The target is S-adenosyl-L-homocysteine hydrolase from Sphingomonadales, possibly a single domain of it.

Target sequence: MGNFIKSTLAAAVLLAVPLNAAHAACWTETAISAAKVRDMETMLMVSALRCRASDPGILPAYNNFVRASRVALTQVNDTLRRQFADQGGLNGYDRYVTSIANRYGAGAEGLNCDDMSSILAAAQAERGSLAGLARLATAANVEPVLTGSRCALVVASRR

Starting binder sequence: ESYEFKFDGTTIIILFNDNDDVFIFIEEPNGKGTIYRIRGDDDDDDLDDAIFKILFYVLFTISSR

Here is the predicted structure of the unmutated complex.
């Protein structure tokens, strides 16, 4: 009799506590990787614009990077668009990506044109590999804003 | 492709990104930048109108300072 009651209470607690947090617009690892790549791409765009006078090759290099990475960047944009389906749809997505550009464009101190040129060269070397671009974004310490919680990992303890 | 011009010490750059977006970069004399994004469409008239509206708003705001 006691085991029967304990089992019922444990199931109710698991259902009541984690489910509300886990279902509301959470960010998967795929969505987080997409946000990292989009954030880095925008950082490189703003840097190309800001550094254009001191480094005349940076803006053409940025345009070449985007062209070479078009398939990966389209997949990134589609993933992010889906993340905003219940957060304003296309308008929510547009506000999100515009806010990234404004964050970098607000005159962030410490942006070094040589550093940005080096990151851009590394991005070009990924040759449109989405996984490669996501790893580069992590290595470059790109920290995207997430508009929700990360998705909970329910089975992380099984090896 | 980008187009750059200056107005009253402010630099304005219009960037046609190959990723089908248009960006308008506004850099104030103090180095602060603002970016407007217009998602590119096949309809050039709607795109031109959006660009002109943003530019007019920016130039009006600068003139009122």
């Amino acid at each position: 009799m006691g085991n029967f009651i304990k089992s019922t209470l444990a199931a109710a607690v698991l259902l009541a506590v984690p489910l509300n947090a886990a279902h509301a617009a959470c960010w998967t690892e795929t969505a987080i990787s997409a946000a990292k790549v989009r954030d880095m791409e925008t950082m490189l765009m703003v840097s190309a614009l800001r550094c254009r006078a001191s480094d005349p090759g940076i803006l053409p290099a940025y345009n070449n990077f985007v062209r070479a990475s078009r398939v990966a960047l389209t997949q990134v944009n589609d993933t992010l668009r889906r993340q905003f389906a219940d957060q304003g749809g296309l308008n929510g997505y547009d506000r999100y990506v515009t806010s990234i550009a404004n964050r970098y464009g607000a005159g962030a101190e410490g942006l070094n044109c040589d550093d940005m040129s080096s990151i851009l060269a590394a991005a070009q070397a990924e040759r449109g590999s989405l996984a490669g671009l996501a790893r580069l974004a992590t290595a470059a310490n790109v920290e995207p804003v997430l508009t929700g919680s990360r998705c909970a990992l329910v089975v992380a303890s099984r090896r | 492709e980008s187009y750059e011009f200056k107005f009253d010490g402010t630099t304005i750059i219009i960037l046609f990104n190959d990723n089908d977006d248009v960006f308008i970069f506004i850099e104030e004399p103090n180095g602060k930048g603002t970016i407007y994004r217009i998602r590119g469409d096949d309809d050039d008239d709607d795109l031109d109108d959006a660009i002109f509206k943003i530019l007019f708003y920016v130039l009006f705001t600068i003139s009122s300072r």

All structures, and the effect of every mutation on binding, are computational predictions rather than measurements.

## Design 1: R37N

R37N weakens predicted binding relative to the starting binder, which remains the reference. Binder R37 lies near the like-charged target R38, but forms a salt bridge with target D94 and rests against V97. The mutant cannot be placed reliably, suggesting that the arginine's charge and reach outweigh any repulsion.

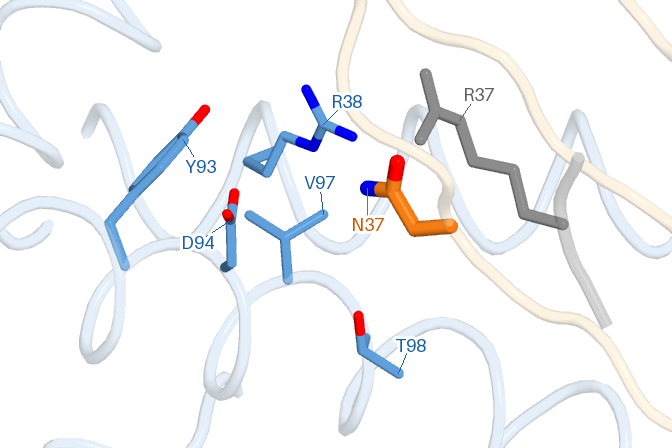
Binder mutation R37N near target R38, D94 and V97, with the old side chain in gray, the new in orange and target residues in blue, as in all close-ups. Each close-up shows one of several predicted models, with close polar atoms joined by dashes; the text goes by what most predictions agree on, which may be fewer bonds.

## Design 2: L15I+D18M+R37Q

Predicted binding is weaker with L15I+D18M+R37Q, and the binding mode becomes uncertain. The mutations alter the leucine touching target M45 and L49 and remove the charges that pair with target R67 and D94. Their separate effects cannot be resolved.

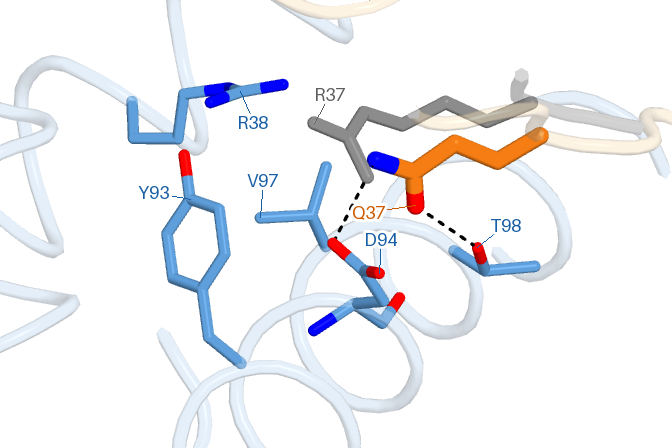
Binder mutation R37Q near target R38, D94 and V97.

## Design 3: L15A

L15A gives weaker predicted binding, with no dependable placement on the target. Binder L15, on the second strand, meets the hydrophobic target residues M45 and L49. Alanine is probably too small to cover them.

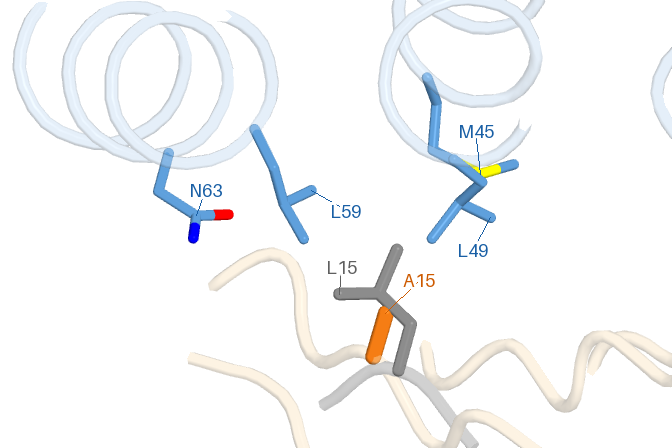
Binder mutation L15A near target M45 and L49.

## Design 4: N19I+F25Y

N19I+F25Y strengthens predicted binding and becomes the reference. Binder loop residue N19 only grazes the target, whereas I19 nestles against target E41, V66, R70 and L73 and makes a backbone hydrogen bond to N77. Y25 keeps the phenylalanine's contacts with target L49 and R50, and binder F23 gains target A101. Hydrophobic burial of I19 is a plausible explanation, although neither mutation is tested alone.

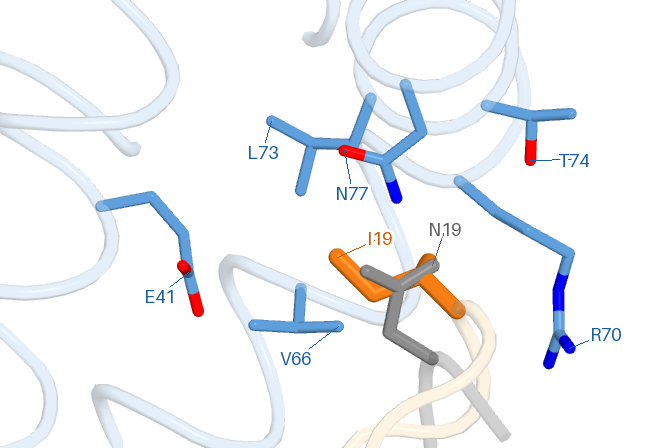
Binder mutation N19I near target E41, V66, R70, L73 and N77.

## Design 5: E1Q+F23H+R37G

With E1Q+F23H+R37G, predicted binding is weaker. Q1 loses a marginal contact with target N63, H23 keeps target M45 but loses A101, and G37 gives up the salt bridge to target D94 and the packing against V97 and T98. Gains elsewhere, including a salt bridge from binder D18 to target R67, apparently do not compensate.

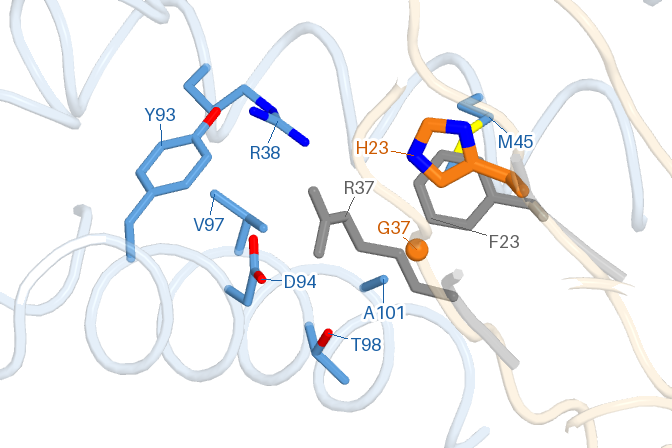
Binder mutations R37G and F23H near target M45, D94, V97 and A101.

## Design 6: E1K+S2N

E1K+S2N leaves predicted binding essentially unchanged and is not retained. Binder residue 1 only brushes target N63 with either charge, while N2 makes firmer contact with target L59 than serine does. The binder's N-terminus appears to contribute little.

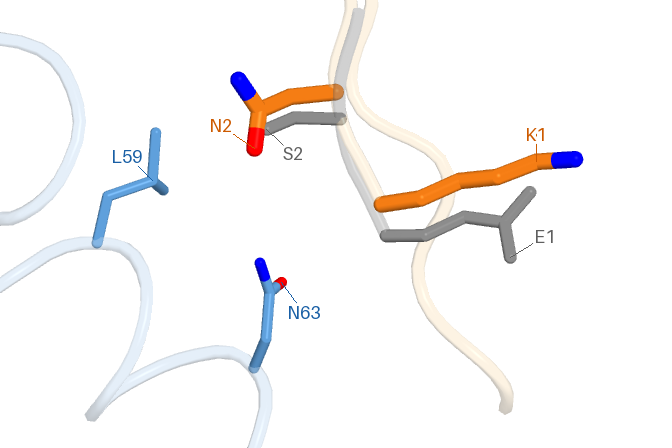
Binder mutations S2N and E1K near target L59 and N63.

## Design 7: E4R+Y25E

Predicted binding weakens with E4R+Y25E, and the complex is no longer well defined. E4R introduces a positive charge near target R52, and Y25E replaces the ring lying against target L49 and R50 with a carboxylate. Charge repulsion, lost hydrophobic packing or both could be responsible.

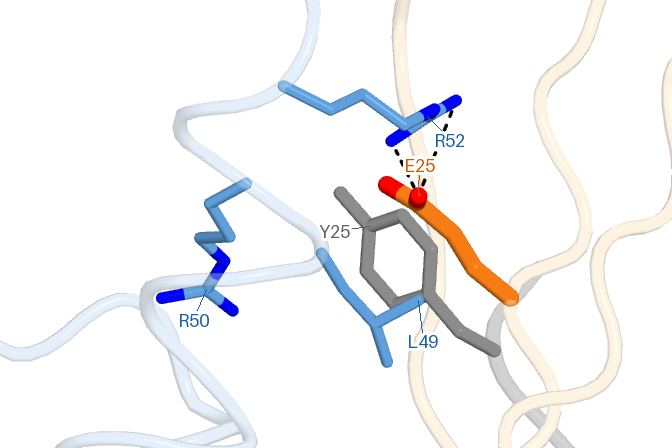
Binder mutation Y25E near target L49, R50 and R52.

## Design 8: F23W

F23W yields stronger predicted binding and becomes the reference. On the binder's third strand, tryptophan preserves the contacts with target M45 and A101 and also reaches V97. The larger ring probably fills this nonpolar patch more completely.

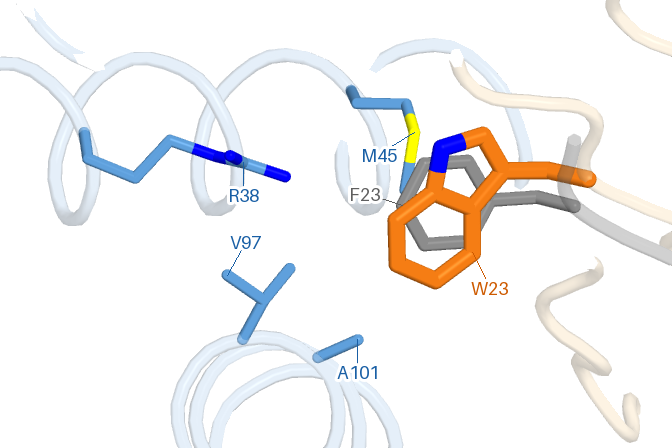
Binder mutation F23W near target M45, V97 and A101.

## Design 9: N17H

Predicted binding is stronger with N17H, which is carried forward. In the reference, binder N17 has only glancing contact with target E41, Y62 and V66. H17 hydrogen-bonds to E41 and Y62 and lies against Y62 and V66, so a ring bearing polar atoms seems to suit this mixed surface. Binder E4 also regains its starting salt bridge with target R52, and I35 engages target A101 and N102, while W23 loses target V97.

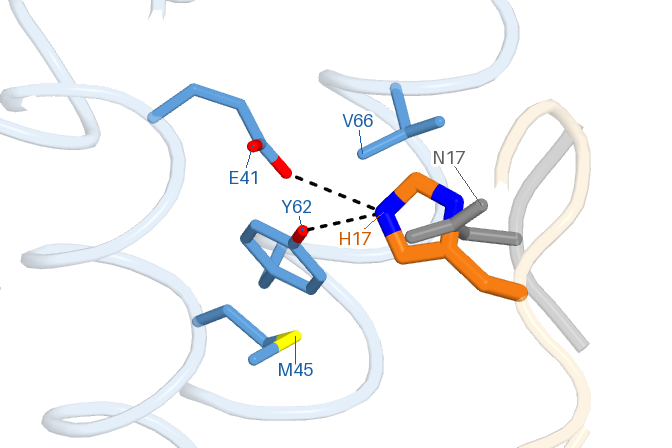
Binder mutation N17H near target E41, Y62 and V66.

## Design 10: Y25L+I35D+R37L

Y25L+I35D+R37L makes predicted binding much weaker, leaving no trustworthy structure of the complex. Together, the mutations remove the ring on target L49 and R50, put a charge where isoleucine meets target V46 and A101, and eliminate the salt bridge partner of target D94. Any of these could contribute.

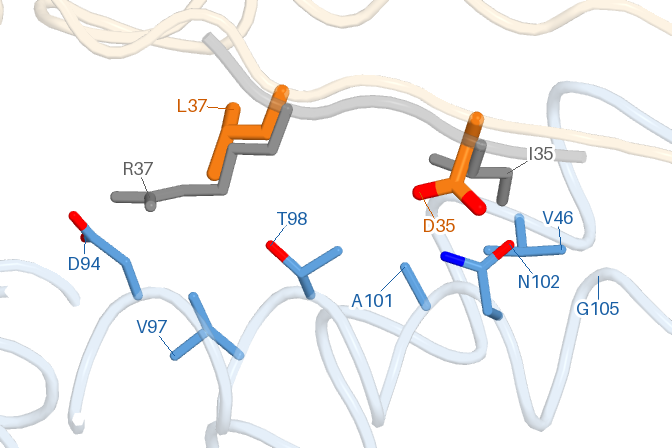
Binder mutations I35D and R37L, laid onto the reference pose, near target V46, D94, V97 and A101.

## Design 11: D18P+I26V+I35L

Predicted binding is much stronger with D18P+I26V+I35L, the new reference. Binder D18 only skims the target in the previous reference, whereas P18 sits against target N63, V66 and R67, with a backbone hydrogen bond to R70. Proline may also stiffen the loop. L35 retains the isoleucine's contacts and adds packing against target N102, while residue 26 has no consistent target contact before or after. Binder G33 gains a backbone hydrogen bond with target G105, and binder D20 loses a salt bridge with target R38. No single mutation can be credited.

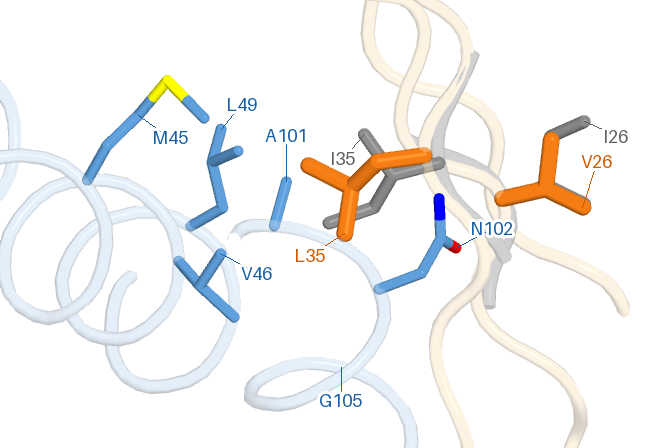
Binder mutations I35L and I26V near target V46, A101, N102 and G105.

## Design 12: T11V+E28D

T11V+E28D has no appreciable effect on predicted binding, so the reference stands. Binder residue 11 stays at the fringe of target R52, and neither acid at position 28 engages the target steadily. A new contact between binder K32 and target A106 brings no evident benefit.

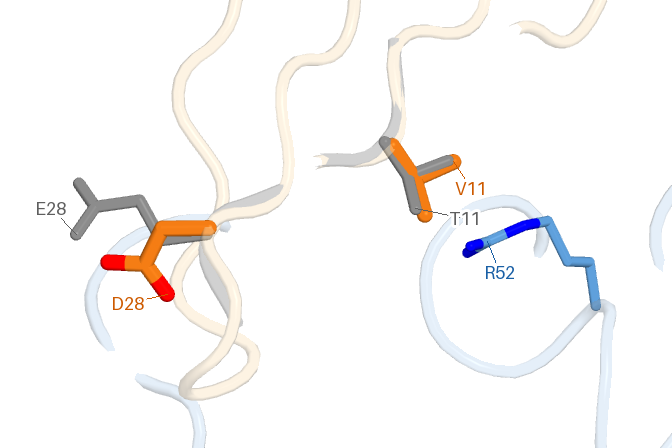
Binder mutations T11V and E28D, shown with target R52.

## Design 13: T11V

T11V alone also leaves predicted binding about the same and is not kept. Threonine and valine are similar in shape, and both make minimal contact with target R52, so the hydroxyl appears dispensable.

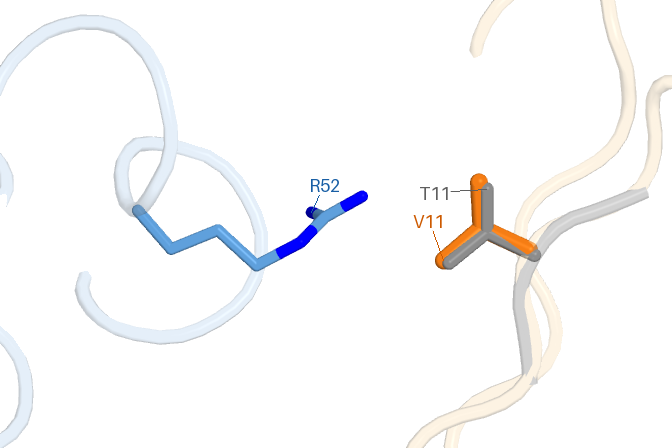
Binder mutation T11V near target R52.

## Design 14: G33A

Predicted binding is comparable with G33A, which is not adopted. A33 preserves the hydrogen bond to target G105, as expected for an interaction between backbones, and adds packing against that residue. Elsewhere, binder P18 loses target N63, and binder R37 is no longer close to target R38.

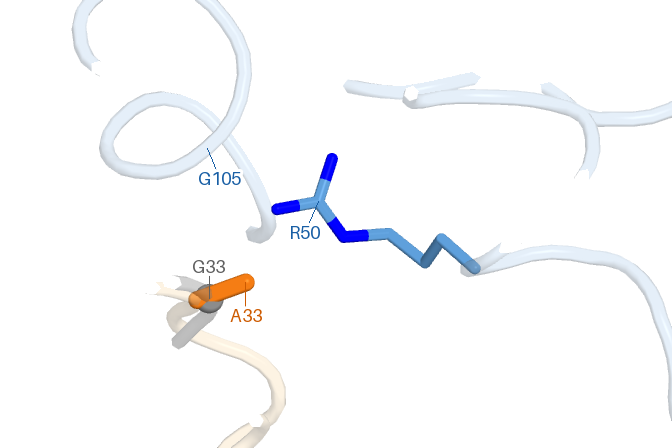
Binder mutation G33A near target R50 and G105.

## Design 15: L15Y

L15Y produces little change in predicted binding, and leucine is retained. In the reference, binder L15 contacts only target M45. Tyrosine also reaches target L49, L59 and Y62 and hydrogen-bonds to N63, while binder H17 gains target M45 and P18 loses target R67. The contacts do not explain why this broader footprint brings no gain.

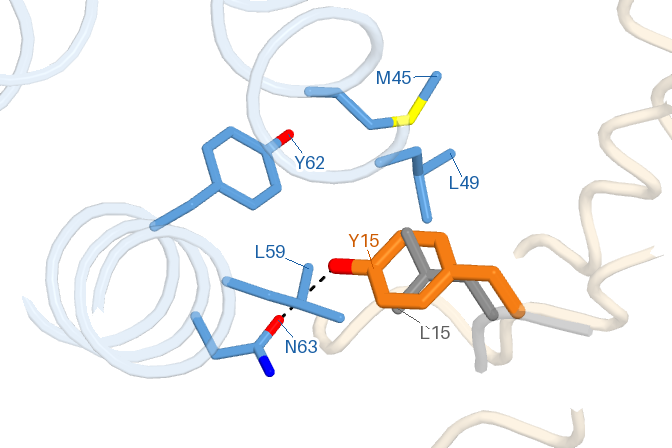
Binder mutation L15Y near target M45, L49, L59, Y62 and N63.

## Design 16: Y25R

Y25R weakens predicted binding and is discarded. Binder R25 keeps the tyrosine's contact with target L49 and adds R50, while binder L15 replaces I13 against L49. A flexible, positive side chain is probably a poor substitute for a ring on a hydrophobic spot flanked by target R50 and R52.

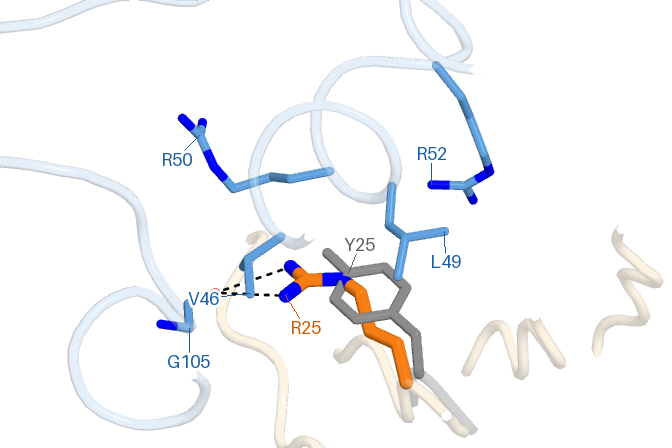
Binder mutation Y25R near target L49, R50 and R52.

## Design 17: G33A+F60R

With G33A+F60R, predicted binding stays near that of the reference, which is kept. A33 again lies against target G105 with the backbone hydrogen bond intact. Position 60, in the binder's helix, makes no sustained target contact as either residue. Other shifts appear to balance: binder D20 pairs with target R38 but nears the like-charged E41, and binder W23 takes over target V97 from R37.

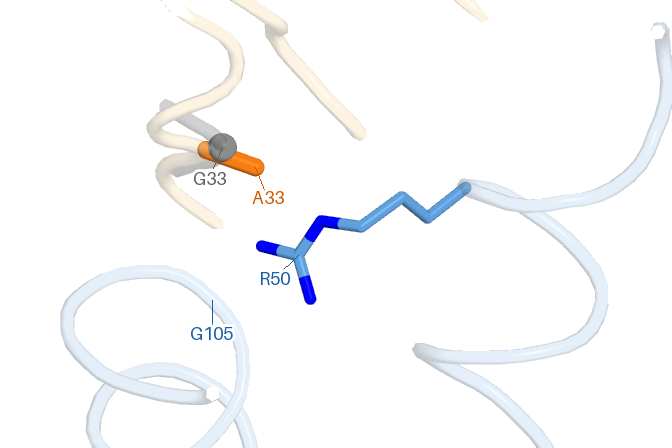
Binder mutation G33A near target R50 and G105.

## Design 18: K32L

K32L leaves predicted binding much as it is and is not carried forward. Binder K32 just brushes target G105, whereas leucine contacts target A106, and binder L15 regains target L49. Added hydrophobic contact at this edge of the interface seems to offer little.

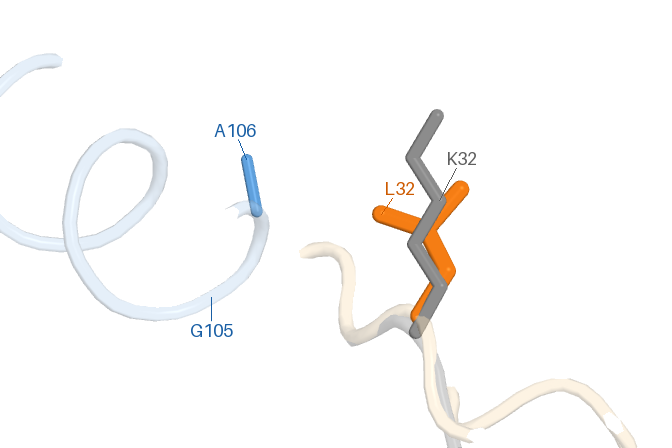
Binder mutation K32L near target G105 and A106.

## Final design and target preferences

The best overall is design 11, with a confidently modelled interface and much stronger predicted binding than the starting binder. It carries N17H+D18P+N19I+F23W+F25Y+I26V+I35L.

Final binder sequence: ESYEFKFDGTTIIILFHPIDDVWIYVEEPNGKGTLYRIRGDDDDDDLDDAIFKILFYVLFTISSR

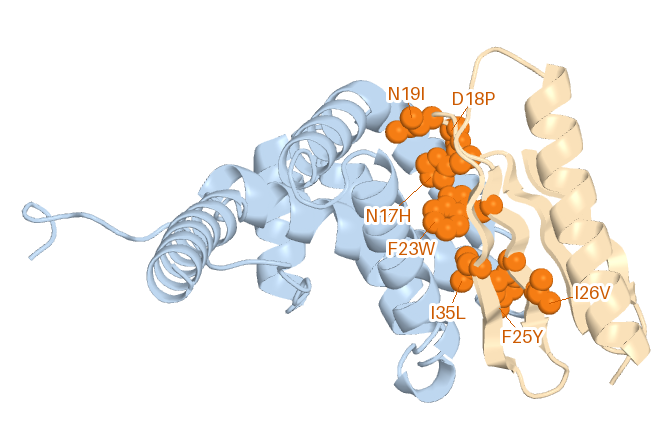
The final complex, with the target in pale blue, the binder in pale orange and side chains that differ from the start as orange spheres.

The predictions favor a binder sheet that lays large hydrophobic side chains across the target's helices. Binder I13 and an aromatic residue at 25 cover target L49, leucine or tyrosine at 15 covers M45, tryptophan at 23 spans M45 and A101, and an aliphatic residue at 35 meets V46 and A101. In the binder loop, histidine at 17 is favored for hydrogen bonding to target E41 and Y62, followed by nonpolar P18 and I19 around target V66 and L73. Of the retained mutations, only F23W and N17H are supported individually.

Complementary charges border this core, with binder E4 and E27 pairing with target R52, and binder R37 and R39 with target D94. The backbones of binder residues 33 and 35 hydrogen-bond to target G105 and N102, respectively.

The predictions argue against shrinking residue 15 to alanine, placing arginine at 25, or replacing R37, which weakens predicted binding in every design that does so. Acidic residues at 25 or 35, histidine at 23 and arginine at 4 are also suspect, although each appears only alongside other mutations. Additional contacts at peripheral binder positions such as 2 and 32 bring no clear predicted benefit.